A binder for this site on the cnidarian dynein light chain roadblock had to satisfy two kinds of chemistry. A strand edge offered backbone hydrogen bonds amid positively charged side chains, while the neighbouring helix presented a largely nonpolar surface.

Target sequence: MTSEKRVEVEEMLERIQSHKGVVGLVIVSEDGNPIRSTLDNSTTLQYVSMCNTLCGIARGIVRDTDPRNDLKILRVRTKKHEIIMAPEGGKHLIVIQTGEQTQQTLKTLID

Starting 70-residue minibinder: VKFFPFVSFEEDDRRVRLTFEFDFDDGLVEVEVIFDARDESREKLKDFEGWNLEDFIIFFASRFDDHLNQ

Predicted structure:
Amino acid sequence: MTSEKRVEVEEMLERIQSHKGVVGLVIVSEDGNPIRSTLDNSTTLQYVSMCNTLCGIARGIVRDTDPRNDLKILRVRTKKHEIIMAPEGGKHLIVIQTGEQTQQTLKTLID
Amino acid sequence: VKFFPFVSFEEDDRRVRLTFEFDFDDGLVEVEVIFDARDESREKLKDFEGWNLEDFIIFFASRFDDHLNQ
Repeated sequence: MTSEKRVEVEEMLERIQSHKGVVGLVIVSEDGNPIRSTLDNSTTLQYVSMCNTLCGIARGIVRDTDPRNDLKILRVRTKKHEIIMAPEGGKHLIVIQTGEQTQQTLKTLID
Repeated sequence: VKFFPFVSFEEDDRRVRLTFEFDFDDGLVEVEVIFDARDESREKLKDFEGWNLEDFIIFFASRFDDHLNQ
């Protein structure tokens, strides 16, 4: 990753973390390992394991309809919090947020 | 638990939302799969609205097993 592309990623990550209610952010490599996290190691590994599985399943749903389609966002929303998972370029971005301000975070990730 | 599958998309936008709502006694859980799809895929995507909970569980379990074998 070039220095300019790294800066763009860092700026996007800062914007995501600045949304009210965001309590965690994790980036997962293609190999399934966390490469960046704002959370403790034990919590990070739990989210990574779960999200690797869920994104794989969600991608299968999308690809079963048309193999040309690909997953953009997977969101699991509960009463208390929301987990947003966004595959990008072989990696996964995981955002954990309380349930109040999730729409603004979703708009950032879609863009 | 009550299960409500829903497909939502814009006519002039490729963005699709597959929503699976699980209405439990103590709260609502919503799983949302968002992707871009071609117009010719739209009719096939509506098939998800015919799913019941059993269809979802069978699909989920089969894909979970496949994922573990990767």

Initially, the binder's third strand paired with the target's Lys72 to Arg77, and its second helix lay against the target's Ile57 and Ile61. A script mutated the best design so far, called the parent. All structures and outcomes were computed, and none was tested experimentally.

## Design 1: the second helix

The pair p.Phe59His and p.Arg63His ranked higher and became the parent. Binder residue 59 moved from the target's Gly60, Ile61 and Asp64 to Ile57, and residue 63 from Ile57 and Gly60 to Thr53. The binder's Phe56 gained contact with both isoleucines, so the smaller histidines perhaps let the helix settle differently.

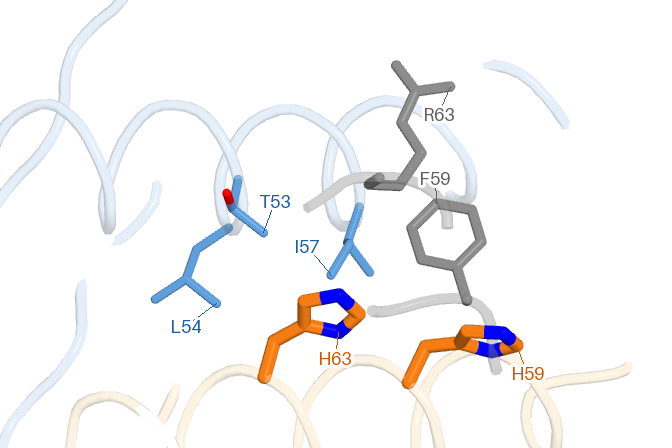
Mutations p.Phe59His and p.Arg63His (old side chains gray, overlaid on the new pose; new ones orange) near target Thr53, Leu54 and Ile57 (blue). Dashes in these pictures mark polar contacts in a single prediction; the description keeps to bonds found in a majority of the models.

## Design 2: position 67

With p.His67Ala, the ranking was essentially unchanged, and the parent stayed. Alanine touched the target's Met50 as histidine had, suggesting that the ring added little.

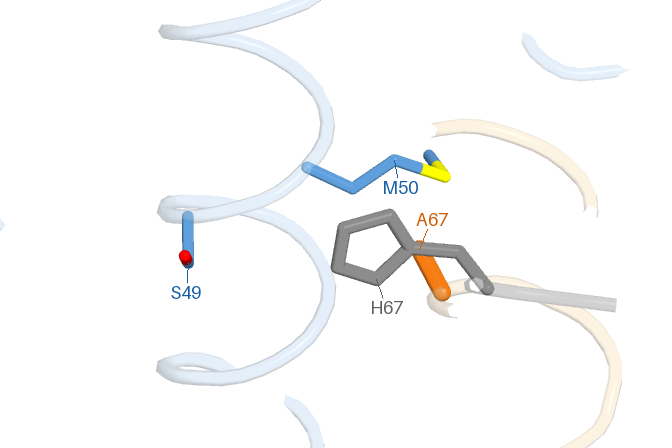
Mutation p.His67Ala beside target Ser49 and Met50.

## Design 3: three charged residues

Together, p.Arg38Thr, p.Glu43Arg and p.Glu54Ala were predicted to stabilize the complex and were carried forward. In a binder loop, Arg38 had sat against the target's like-charged Arg68, whereas threonine hydrogen-bonded to the target's Asp66. Relieved repulsion was a plausible cause, though untested alone. Binder helix positions 43 and 54 made no steady target contact before or after.

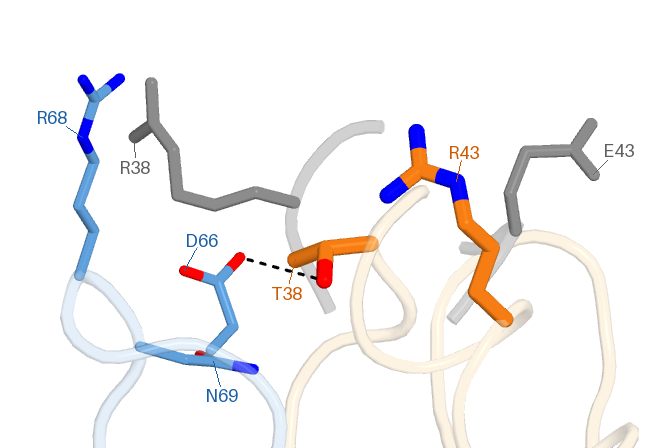
Mutations p.Arg38Thr and p.Glu43Arg, with target Asp66, Arg68 and Asn69.

## Design 4: strand and loop

The combination p.Leu28Ala, p.Asp36Thr and p.Phe64Asp ranked far lower. No reliable pose emerged, leaving only the old contacts to interpret. On the binder's strand, Leu28 had only grazed the target, but Asp36 had formed a salt bridge with target Lys72. Binder loop residue Phe64 had covered target Leu54 and Val76, a nonpolar patch presumably inhospitable to aspartate.

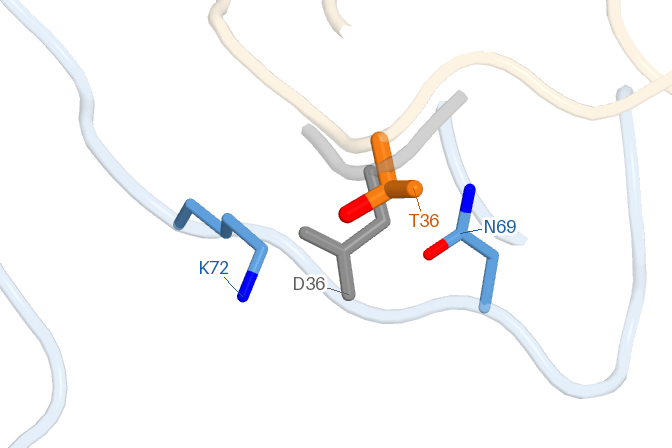
Mutation p.Asp36Thr, with target Asn69 and Lys72.

## Design 5: position 24

The design carrying p.Phe24Tyr was predicted to bind more tightly and became the parent. Neither ring, on the binder's second strand, steadily touched the target, so the effect was probably indirect. Elsewhere, binder Phe56 traded target Ile57 for Asp64, Phe60 reached target Leu74, and Leu68 reached target Tyr47.

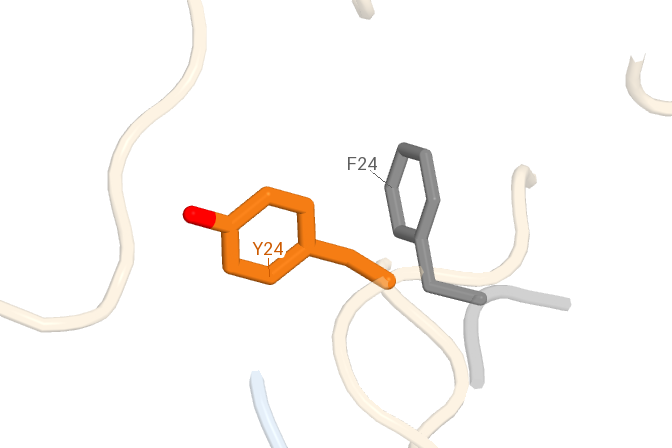
Mutation p.Phe24Tyr, with no target residue close enough to draw.

## Design 6: positions 40 and 67

Combining p.Glu40Arg and p.His67Val lowered the ranking. Arginine, in the binder's first helix, kept contact with target Asp66 and added Pro67, while valine reached target Met50. However, binder Phe60 and Phe64 lost target Leu74 and Val76 respectively, which perhaps outweighed those peripheral gains.

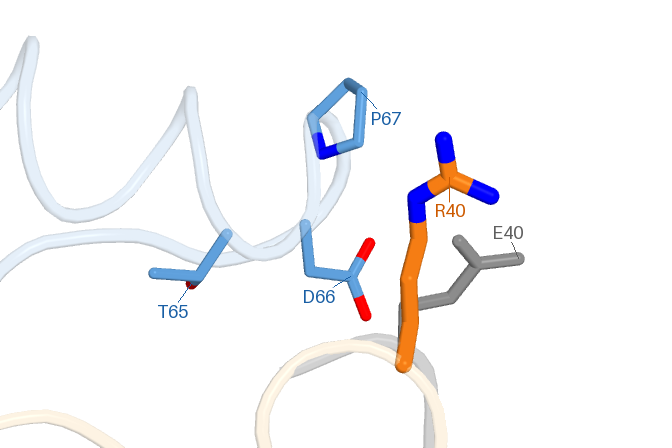
Mutation p.Glu40Arg near target Thr65, Asp66 and Pro67.

## Design 7: along the third strand

With p.Val29Leu, p.Glu32Gln and p.Ile34Phe, the design was predicted to bind far more weakly. Backbone pairing survived, and the enlarged residues 29 and 34 still touched target Thr78 and Ile73 respectively. Glutamine replaced a salt bridge to target Arg75 with a hydrogen bond, and binder Phe56 left target Gly60 and Asp64. No single mutation could be blamed.

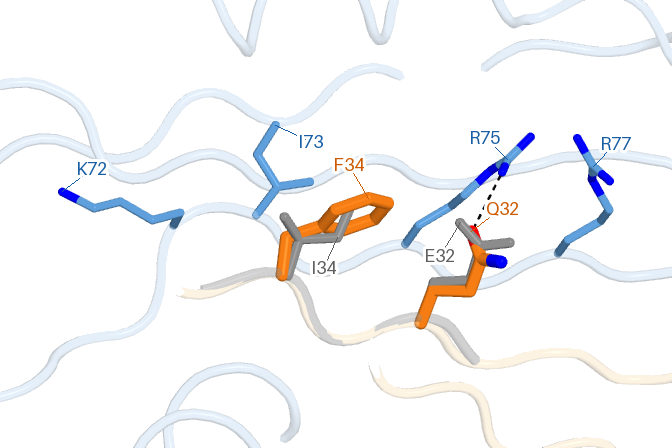
Mutations p.Glu32Gln and p.Ile34Phe, with target Lys72, Ile73, Arg75 and Arg77.

## Design 8: position 30

On its own, p.Glu30Gly was predicted to destabilize the complex. Glycine preserved backbone bonding to target Arg77 but lost glutamate's packing and salt bridge with it. Its flexibility may also have loosened the binder's strand.

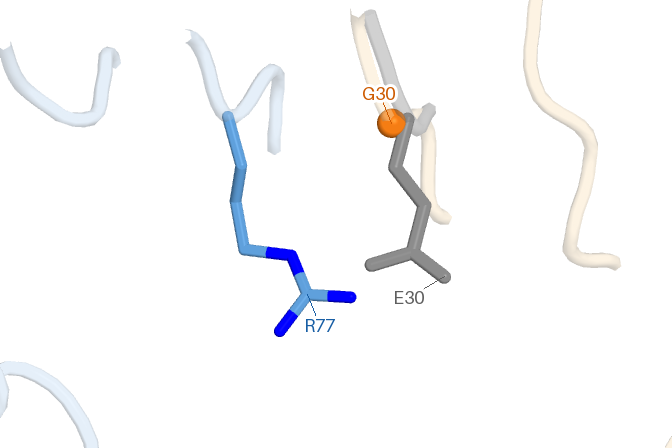
Mutation p.Glu30Gly opposite target Arg77.

## Design 9: positions 15 and 34

The pair p.Arg15Glu and p.Ile34Phe ranked lower. On the binder's second strand, Arg15 had only brushed target Lys72 and Ile110, whereas glutamate formed a salt bridge with Lys72. Phenylalanine kept isoleucine's contacts, so the interface did not explain the decline.

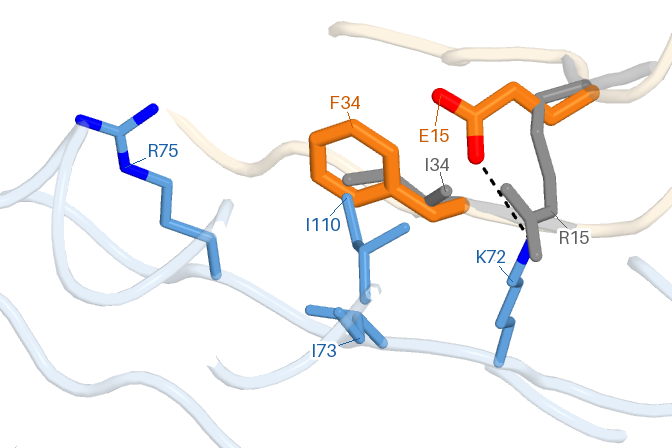
Mutations p.Arg15Glu and p.Ile34Phe, with target Lys72, Ile73, Arg75 and Ile110.

## Design 10: positions 34 and 64

A large drop in ranking followed p.Ile34Phe with p.Phe64Ile. The new ring at 34 additionally reached target Leu106 and Ile110. At 64, phenylalanine had rested on target Met50, Val76 and Thr78, which isoleucine scarcely reached. The shorter side chain probably left that patch underfilled.

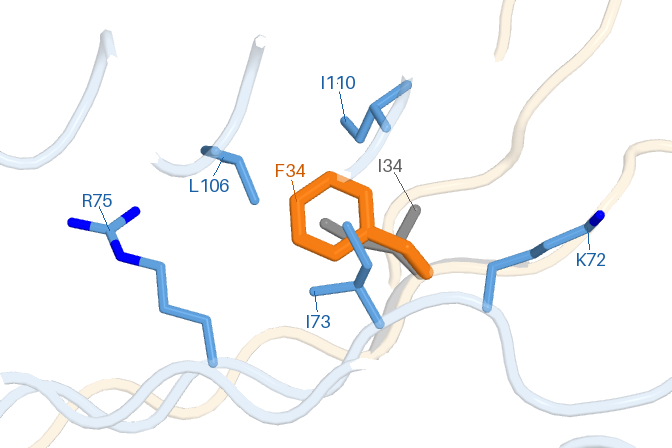
Mutation p.Ile34Phe among target Ile73, Leu106 and Ile110.

## Design 11: positions 8, 34 and 67

The design with p.Ser8Gly, p.Ile34Phe and p.His67Val was predicted to bind more weakly. Position 8, on the binder's first strand, made no steady target contact either way. Phe34 again added target Leu106 and Ile110, and Val67 added target Met50, but binder Leu68 lost target Tyr47. More contacts did not ensure a better prediction.

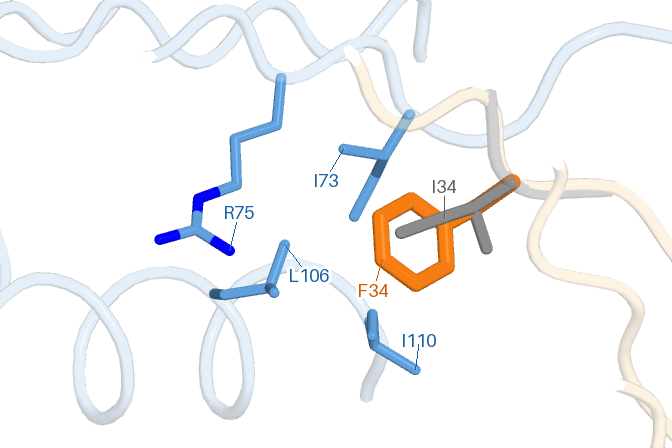
Mutation p.Ile34Phe near target Ile73, Arg75, Leu106 and Ile110.

## Design 12: positions 56 and 68

Together, p.Phe56Arg and p.Leu68Glu were predicted to destabilize the complex greatly. Binder Phe56 had covered target Gly60, Ile61 and Asp64, whereas arginine touched only Ile57. Binder loop residue Leu68 had lain against target Gln46, Tyr47 and Met50, whereas glutamate merely grazed Gln46. Charges probably suited these surfaces poorly, since burying them means shedding water.

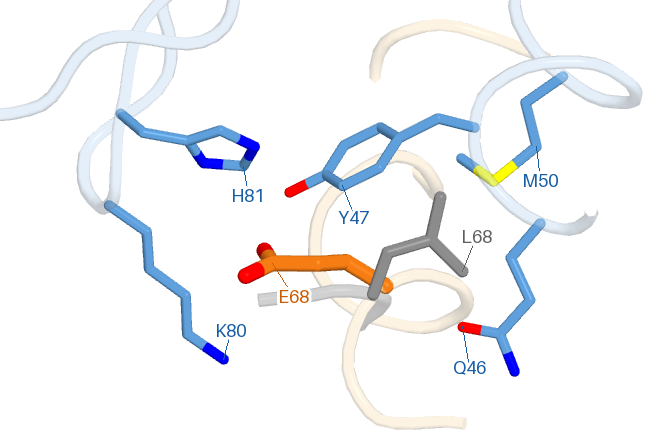
Mutation p.Leu68Glu near target Gln46, Tyr47 and Met50.

## Design 13: two helix aromatics

The pair p.Phe56Leu and p.Phe60Tyr ranked much lower. Leucine, like arginine before it, touched only target Ile57, hinting that position 56 needed a broad ring. Tyrosine kept target Leu54 and Ile57 but traded Leu74 and Val76 for Thr53, perhaps because its hydroxyl resisted burial between the target's helix and strand.

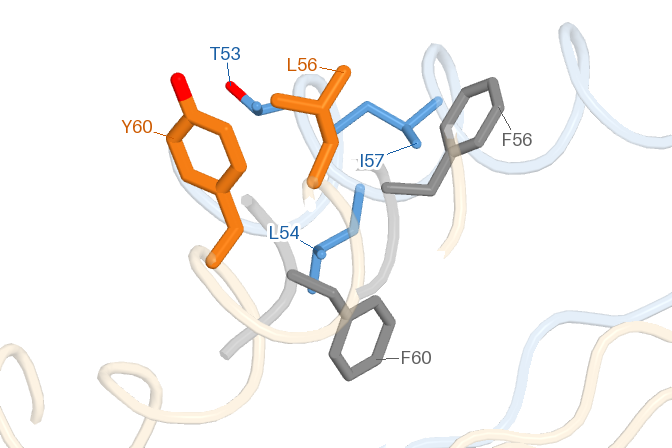
Mutations p.Phe56Leu and p.Phe60Tyr near target Thr53, Leu54 and Ile57, with the old binder overlaid on the new pose.

## Design 14: position 15

Alone, p.Arg15Glu was predicted to weaken binding. The salt bridge to target Lys72 formed again, while binder Phe56 slipped from target Gly60 and Asp64 to Ile57. Design 9 had declined without that slip, so the cause remained unclear, but it need not have involved Phe34.

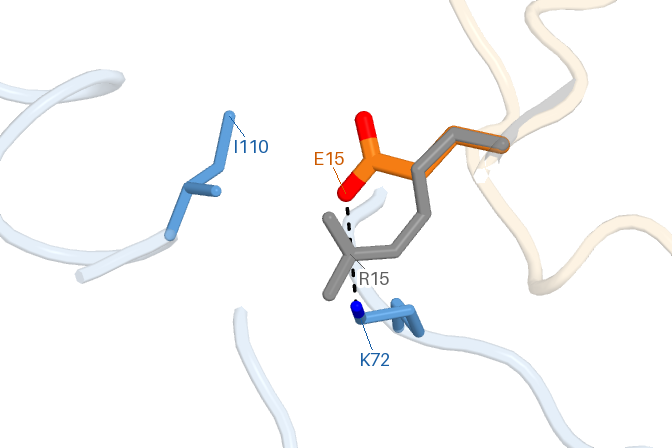
Mutation p.Arg15Glu near target Lys72 and Ile110.

## Design 15: position 32

By itself, p.Glu32Gln ranked about level with the parent, which was retained. Glutamine kept the backbone pairing and packing with target Arg75 and exchanged the salt bridge for a hydrogen bond. The charge seemed dispensable, so its loss alone hardly explained design 7.

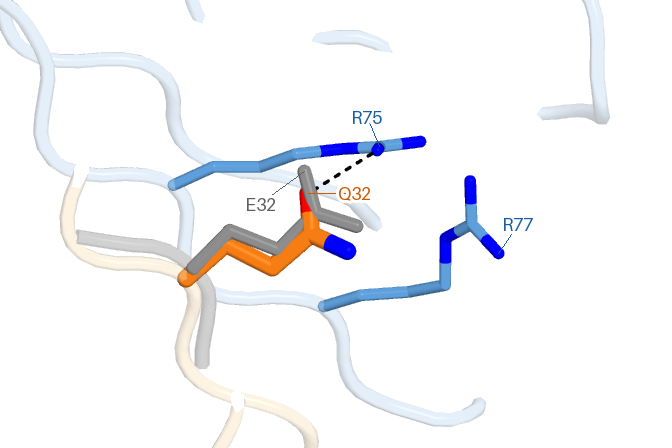
Mutation p.Glu32Gln beside target Arg75 and Arg77.

## Design 16: positions 32, 34 and 40

Combining p.Glu32Gln, p.Ile34Phe and p.Glu40Arg gave a lower ranking. Gln32 again hydrogen-bonded to target Arg75, Phe34 added target Ile110, and Arg40 added target Pro67. Binder Phe56 and Leu68 both lost contacts. Since glutamine alone had been tolerated, suspicion fell on the other mutations.

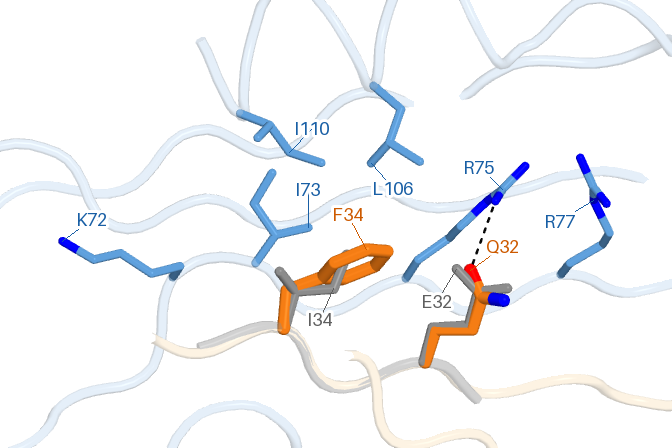
Mutations p.Glu32Gln and p.Ile34Phe, with target Lys72, Ile73, Arg75 and Ile110.

## What the predictions favored

Design 5 was the best overall, ranking far above the start with a confidently predicted interface. It carried p.Phe24Tyr, p.Arg38Thr, p.Glu43Arg, p.Glu54Ala, p.Phe59His and p.Arg63His.

Final sequence: VKFFPFVSFEEDDRRVRLTFEFDYDDGLVEVEVIFDATDESRRKLKDFEGWNLADFIIHFASHFDDHLNQ

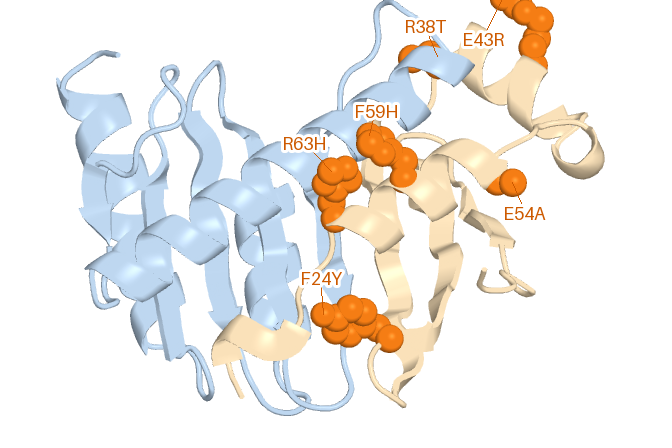
The final complex, with the target pale blue, the binder pale orange and changed side chains as orange spheres.

The predictions favored a binder strand paired with the target's Lys72 to Arg77, with glutamate at 30 facing target Arg77 and either glutamate or glutamine at 32 facing target Arg75. Binder Asp36 paired with target Lys72, and a small polar residue at 38 appeared to suit target Asp66. Tyrosine at 24 seemed to help indirectly.

Against the target's nonpolar surface, the favored binder had phenylalanines at 56, 60 and 64, leucine at 68, and histidines at 59 and 63, although these were only varied in combinations. The predictions argued against shrinking those phenylalanines or making that hydrophobic group more polar, and against glycine at 30 or glutamate at 15. Isoleucine was the safer choice at 34: phenylalanine was never tried alone, but every design containing it ranked lower.